# A nanobody against a Kitasatospora protease inhibitor

The target is a protease inhibitor I42 family protein from unclassified Kitasatospora, or possibly one domain of it.

Target sequence: MTSVTAPTQFLVLSEADLDKPLQVQLNGLVVVDLETNPSIGSDWRYEPLIGVPEQFELLSDAELSGKTPGSSGAHTFLFRAVRPGGGELRFQHELRGKPDGKPIQFTIKVVQPNT

Starting nanobody, numbered sequentially: QVKLEESGGGLVQAGGSLRLSCAASERTINPPFSAWFRQAPGAEREFVAVIFKNGVITYYADSVKGRFTISRDNAKVTVYLQMNNLKREDTAVYFCAVAGKTSFTLRPDDFDYWGQGTQVTVSS

Predicted complex (target, then binder):
């Protein structure tokens, strides 16, 4: 069998990428790295849309706190692009477990690796 | 300019273990991804493992899953590769590398900075 290892694509997103045109290959990995502040109960929840075909599968997520009180932390989510087409990754900021503000979303086109 | 330096290589019997370290010479750089690659004699450089800056998100080549663990010391900005149950086919020069891009593949061409490498030799 010839080499079966295709290059795995990573796409790393933060809030700075919200209004950008985004694209990832089918089977590529998307890392969403969102800033938190655990000291005041600031966190992010992944909030997929109901009734919309899923272009992304959540593989894992992790929270990491800063080392000192008041330091910012991060909540990082890892997805695999599993279906071609336009897709969305939607997140709700929360304070002390309650929604805070409007959800944010990343619009990402999943493209087939034709070549 | 970032310089990366690997350490921890050496000669080990099959089934044994080694731990590689990668330290950056300039601590002001915090790349989102750090990786290990390896190159056996006569072969192309191949991907081994990658870790995101949060120390939790990782990805491994199929050939090393379950045997190798990549980790990161946030305080020292040092990346490690714990290699267990080593096999003769793991013999190679091991390189650490960092990617500064937000969209990249696990091809060597997509990594911006490289160490000089450390030799790992697995004997029977």
């Amino acid at each position: 069998m010839t080499s079966v290892t295709a290059p795995t694509q990573f796409l790393v997103l933060s809030e700075a990428d919200l209004d950008k045109p985004l694209q990832v290959q089918l089977n590529g990995l998307v890392v969403v790295d969102l800033e938190t502040n655990p000291s005041i109960g600031s966190d992010w929840r992944y909030e997929p849309l109901i009734g919309v075909p899923e272009q992304f599968e959540l593989l894992s997520d992790a929270e990491l706190s800063g080392k000192t009180p008041g330091s910012s932390g991060a909540h990082t989510f890892l997805f695999r692009a599993v279906r071609p087409g336009g897709g969305e990754l939607r997140f709700q900021h929360e304070l002390r477990g309650k929604p805070d503000g409007k959800p944010i979303q990343f619009t990402i086109k999943v493209v087939q690796p034709n070549t | 300019q970032v310089k990366l330096e690997e350490s921890g290589g050496g000669l080990v019997q099959a089934g044994g273990s080694l731990r590689l370290s990668c330290a950056a010479s300039e601590r002001t750089i915090n790349p989102p991804f750090s990786a290990w690659f390896r190159q056996a004699p006569g072969a192309e450089r191949e991907f081994v493992a990658v870790i995101f800056k949060n120390g939790v998100i990782t990805y491994y080549a199929d050939s090393v899953k379950g045997r190798f663990t990549i980790s990161r010391d946030n305080a020292k900005v040092t990346v490690y590769l714990q290699m267990n149950n080593l096999k003769r086919e793991d013999t190679a020069v091991y390189f650490c590398a960092v990617a500064g891009k937000t969209s990249f593949t696990l091809r060597p061409d997509d990594f911006d900075y490289w160490g000089q490498g450390t030799q790992v030799t697995v004997s029977s």

Every structure and effect on binding here is a computed prediction, not a measurement.

## The CDR loops and the target's strands

Problem: Would F52T + R107I make the binder better?

Solution: Probably not; it looks worse. In CDR2, F52 lies against target V31, D33 and T76. Threonine keeps no steady contact, and binder K53 loses its salt bridge to target D33. CDR3 residue 107 touches target P7 either way, so the CDR2 losses are the likelier cause.

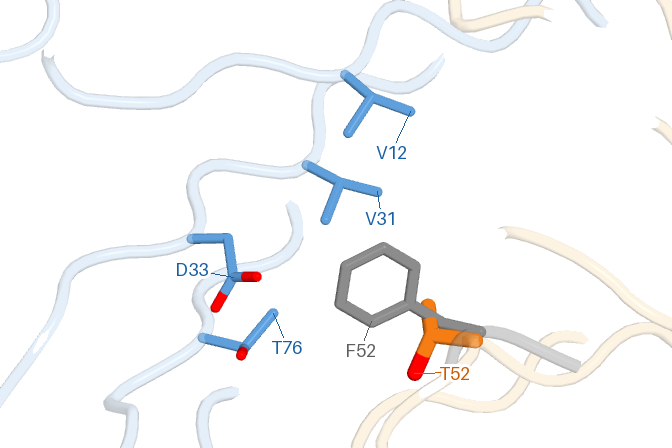
F52T beside target V31, D33 and T76, with the old side chain gray, the new one orange and target residues blue. Throughout, dashed lines are the polar contacts of just the one model drawn; some don't hold up in repeat predictions, and the text doesn't count them.

Problem: Should S103G + F104V go into the affinity-maturation round?

Solution: No; it is predicted to undermine binding. In CDR3, S103 hydrogen-bonds to target Q9, while F104 meets target F10 through both its ring and a backbone hydrogen bond. The variant has no reliable placement, so its contacts are unknown.

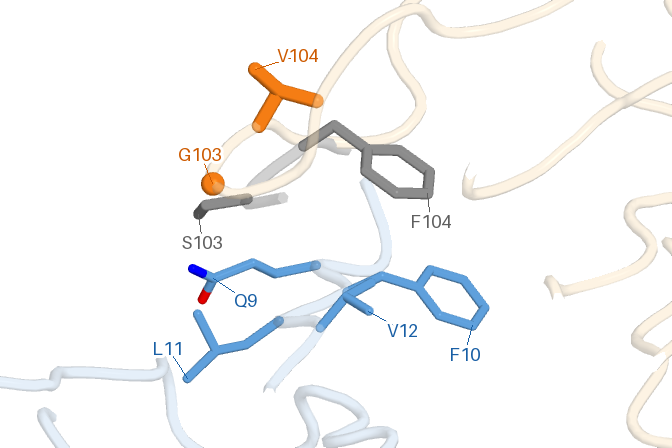
S103G + F104V laid onto the earlier design's pose, near target Q9 and F10.

Problem: Consider S103G + F104L. Does it raise, lower or preserve binding?

Solution: It is predicted to lower it. Leucine retains more bulk than valine, yet the pose is again uncertain. Both variants remove the ring and introduce a flexible glycine, and either change could unsettle CDR3.

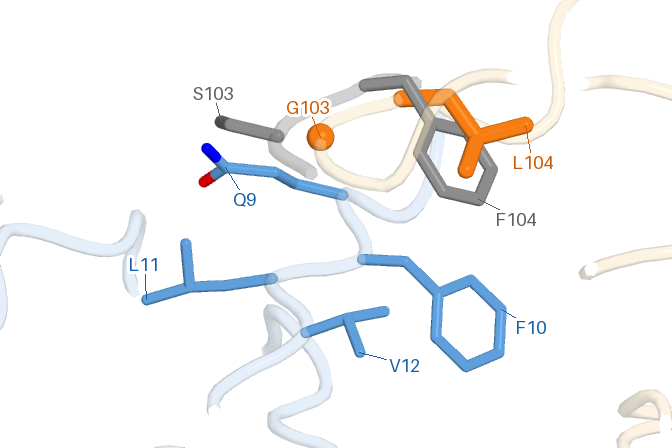
S103G + F104L near target Q9, F10 and L11.

Problem: Would K53H + T102F improve the binder?

Solution: Probably not; it looks worse. Histidine, usually uncharged, gives up K53's salt bridge to target D33. F102 touches target V12 but lacks threonine's backbone hydrogen bond to it. Further along CDR3, S103 loses target Q9 and T105 loses target P7, suggesting that the loop shifts.

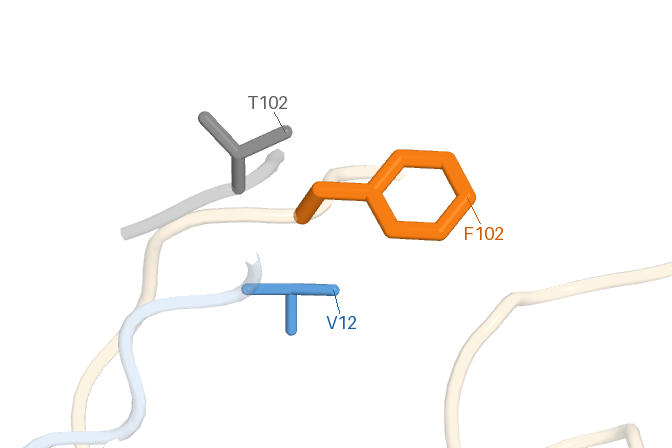
T102F beside target V12.

Problem: Does F33W + S103G belong in affinity maturation?

Solution: No; it seems to weaken modelled binding. In CDR1, F33 nestles against target F10, V12 and V31, and the variant cannot be placed with confidence. Tryptophan may crowd this patch, but S103G is common to all three uncertain poses so far.

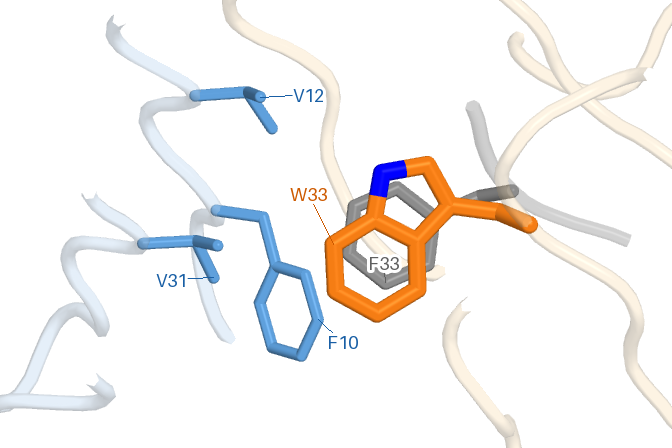
F33W near target F10, V12 and V31.

Problem: Consider F52L + T102Y. How does binding respond?

Solution: Predicted binding falls. L52 keeps target V31 but lets go of D33 and T76. Y102 retains the backbone bond to target V12 and adds side-chain packing there, without making the pair favorable.

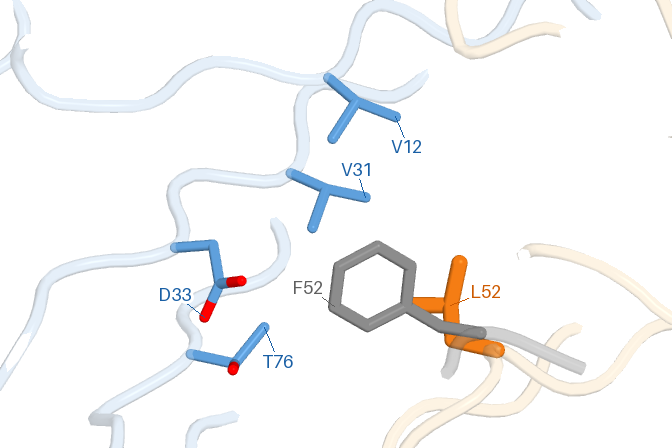
F52L near target V31, D33 and T76.

Problem: Would T102A + L106F make a better binder?

Solution: Probably not; it looks worse. In CDR3, L106 forms a backbone hydrogen bond with target T8 and rests against T8 and F10. A rigid ring may fit poorly there, but the variant's pose is too uncertain to tell.

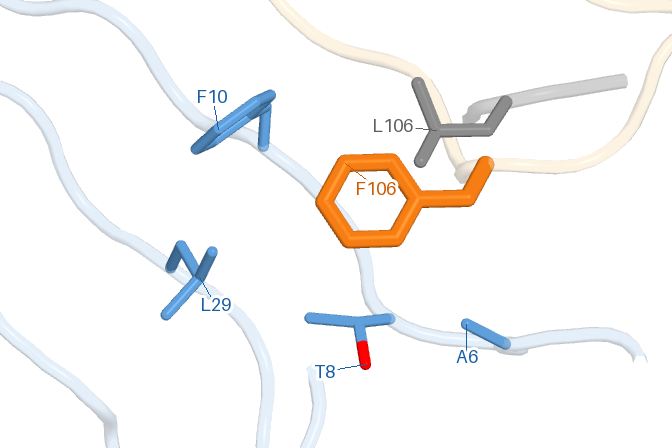
L106F near target T8, F10 and L29.

## The margins of the target's F10 patch

Problem: Should V50T + T102K enter affinity maturation?

Solution: Yes; it is predicted to boost binding and becomes the running best. K102 keeps the backbone bond to target V12, and its long, positive side chain reaches target D17 for a new salt bridge. In CDR2, T50 only grazes target F10, which valine packed against, so lysine is the more plausible contributor.

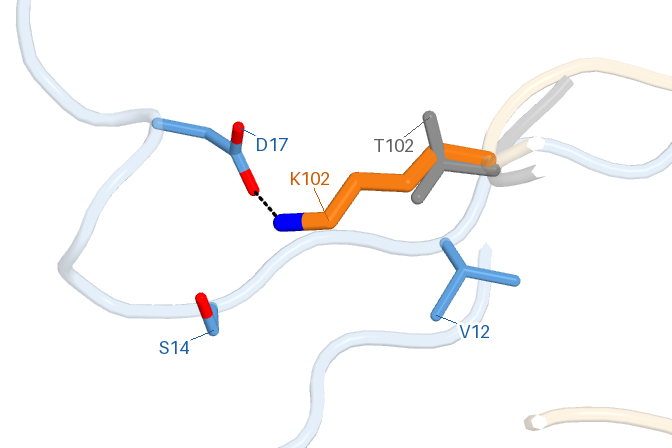
T102K near target V12, S14 and D17.

Problem: Consider Y59W + R107I. Which way does binding move?

Solution: Predicted binding rises, and both edits join the running best. In CDR2, W59 offers target F10 and L29 a broader nonpolar ring than tyrosine does. I107 settles against target P7, where arginine no longer holds a steady contact. Binder I57 also gains target V31, and binder T105 gains target T8. R107I appeared earlier in a worse variant, so its own contribution is unclear.

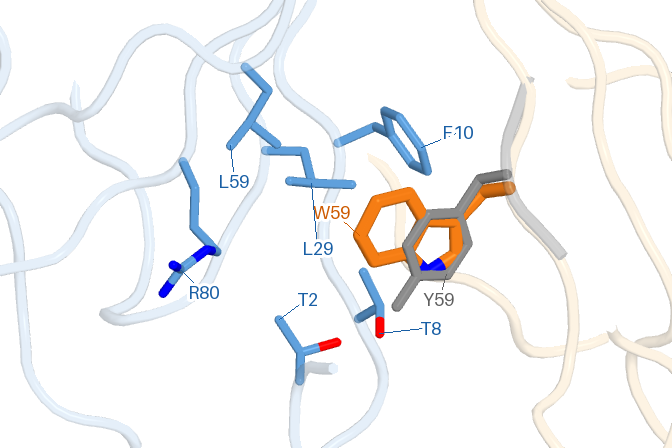
Y59W near target T8, F10 and L29.

## The face around target V31

Problem: Would F52Y + K102A make the binder better?

Solution: Probably not; it looks about the same, so the running best stays. Y52 keeps phenylalanine's contacts and adds a hydrogen bond to target D33. A102 retains the backbone bond to target V12, but two salt bridges disappear: binder 102 to target D17, and binder K53 to target D33. The new bond may offset them, or they may matter only modestly.

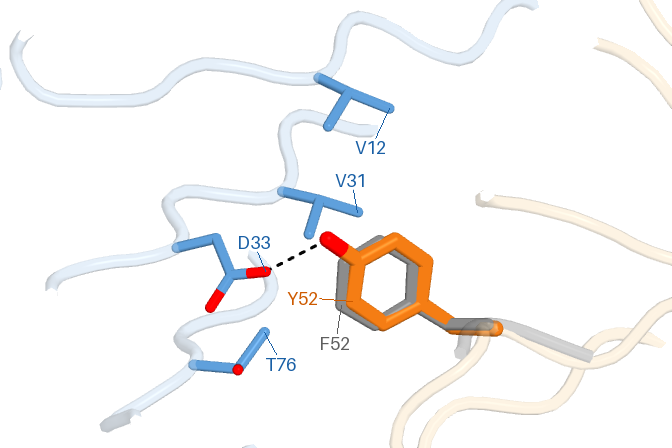
F52Y beside target V31, D33 and T76.

Problem: Is F33Y + V56M worth taking into affinity maturation?

Solution: No; it is predicted to undermine binding severely. Y33 loses steady contact with target F10, V12 and V31, and binder F52 leaves target D33 and T76 for F10. CDR2 residue 56 touches target A62 either way. The likely trouble is tyrosine's hydroxyl, a poor match for a snug nonpolar patch.

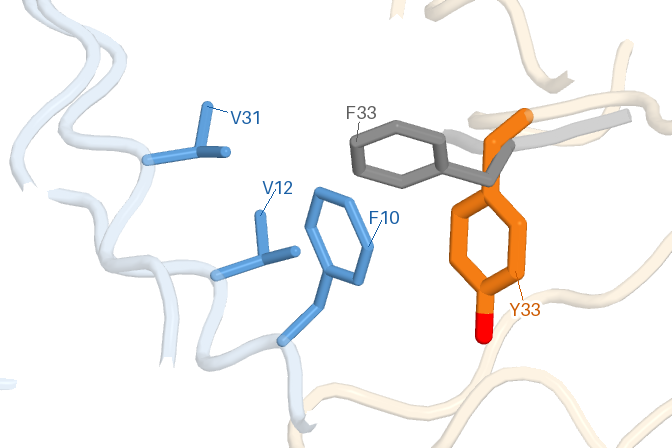
F33Y near target F10, V12 and V31.

Problem: Consider F52M + S103D. What happens to binding?

Solution: Predicted binding is roughly preserved, and neither edit is kept. Flexible methionine covers target V31, D33 and T76 as the ring does. D103 still hydrogen-bonds to target Q9 and also touches L11. Losses elsewhere, including binder K53's salt bridge, may balance that gain.

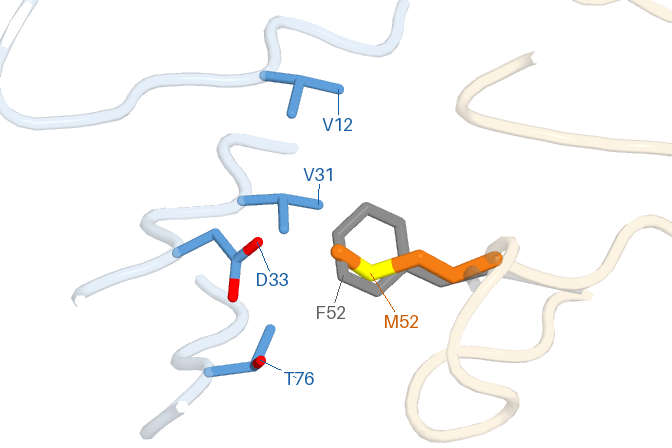
F52M beside target V31, D33 and T76.

Problem: Would F33L + S103Y improve the binder?

Solution: Probably not; it looks far worse. L33 has no steady hold on the target, and binder F52 again shifts toward target F10. Y103 trades its bond to target Q9 for packing on L11 and a hydrogen bond to the Q23 backbone. The resemblance to the F33Y variant points to losing phenylalanine as the main cost.

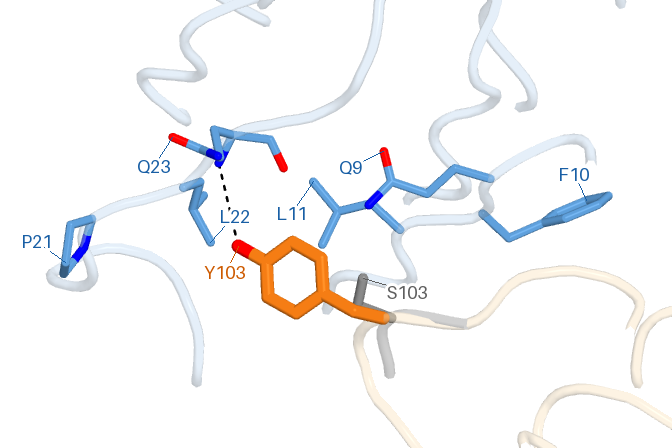
S103Y near target Q9, L11 and Q23.

Problem: Should F52N + I57V go into the affinity-maturation round?

Solution: It is optional; predicted binding is little affected, and the running best stands. N52 only brushes target V31 and T76, while V57 in CDR2 keeps V31 and L78 but loses T76. Binder N54 and V56 pick up target T76, perhaps compensating. Lost packing at 52 therefore cannot fully explain the poorer threonine and leucine variants.

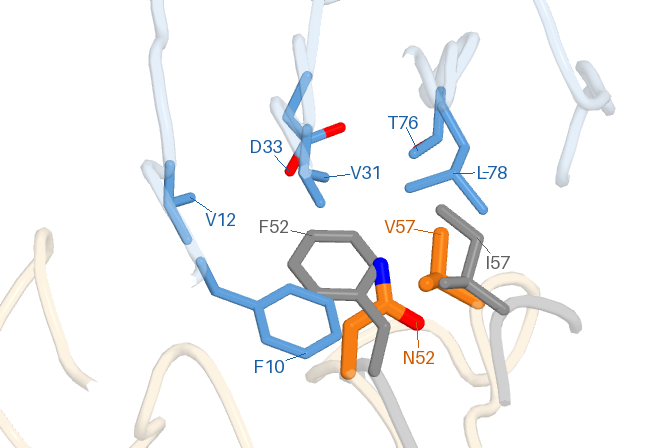
F52N + I57V near target V31, T76 and L78.

## The strand from target T8 to L11

Problem: Consider S103L + T105N. Does it raise, lower or preserve binding?

Solution: It is predicted to raise it, giving a new running best. L103 exchanges serine's hydrogen bond to target Q9 for packing against Q9 and L11. N105 drops threonine's contact with target T8, keeps P7 and Q9, and hydrogen-bonds to Q9. The edits seem complementary: one adds nonpolar contact while the other takes over the polar role.

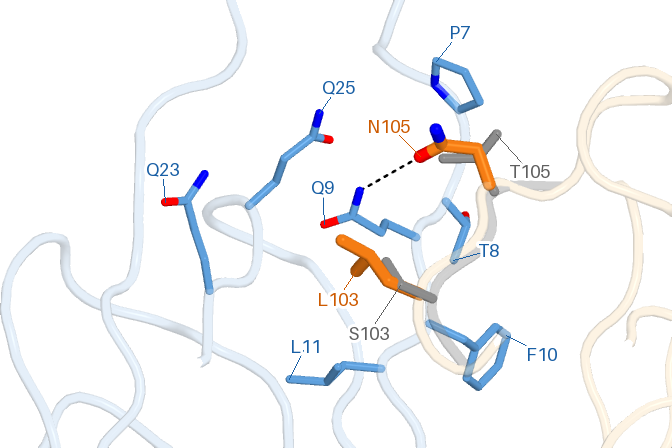
S103L + T105N beside target P7, Q9 and L11.

Problem: Would N54S + L106N make the binder better?

Solution: Probably not; it looks far worse. CDR2 residue 54 makes only glancing contact before and after. N106, however, loses leucine's backbone bond to target T8 and hardly reaches F10, and binder N105 loses target P7 and its bond to Q9. A polar side chain at 106 probably loosens this end of CDR3.

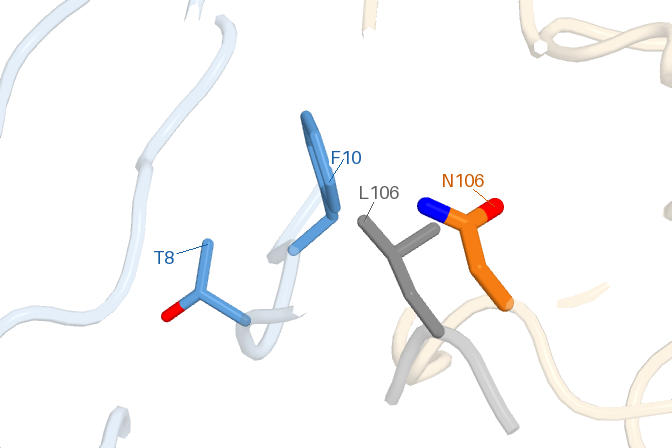
L106N near target T8 and F10.

## What the target wants

The best design overall carries V50T + Y59W + T102K + S103L + T105N + R107I. Its modelled interface is confident, and it is predicted to bind far better than the start.

Final sequence: QVKLEESGGGLVQAGGSLRLSCAASERTINPPFSAWFRQAPGAEREFVATIFKNGVITWYADSVKGRFTISRDNAKVTVYLQMNNLKREDTAVYFCAVAGKKLFNLIPDDFDYWGQGTQVTVSS

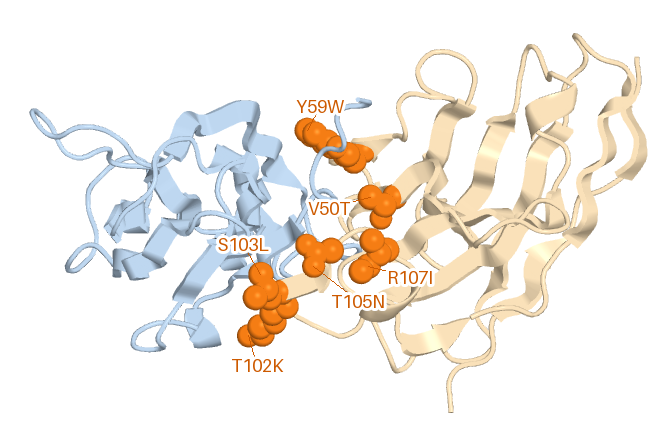
The whole final complex, with the target pale blue, the binder pale orange and side chains that differ from the start as orange spheres.

The predictions favor a CDR3 that runs along the target's strand, with backbone hydrogen bonds from binder 102, 104 and 106 to target V12, F10 and T8. They also favor nonpolar cover for target F10 from binder F33, W59, F104 and L106.

Around that core, they favor lysine at binder 102 for target D17, leucine at 103 for target L11, a hydrogen-bonding asparagine at 105 for target Q9, and isoleucine at 107 for target P7. Binder 52 looks more tolerant, with tyrosine, methionine and asparagine all appearing in neutral variants, and binder K53's salt bridge seems dispensable in some settings.

The predictions argue against replacing binder F33 or L106, against glycine at 103 and, more tentatively, against aromatic rings at 102 or smaller side chains at 104. Because every variant pairs two edits, each single-position preference remains an inference.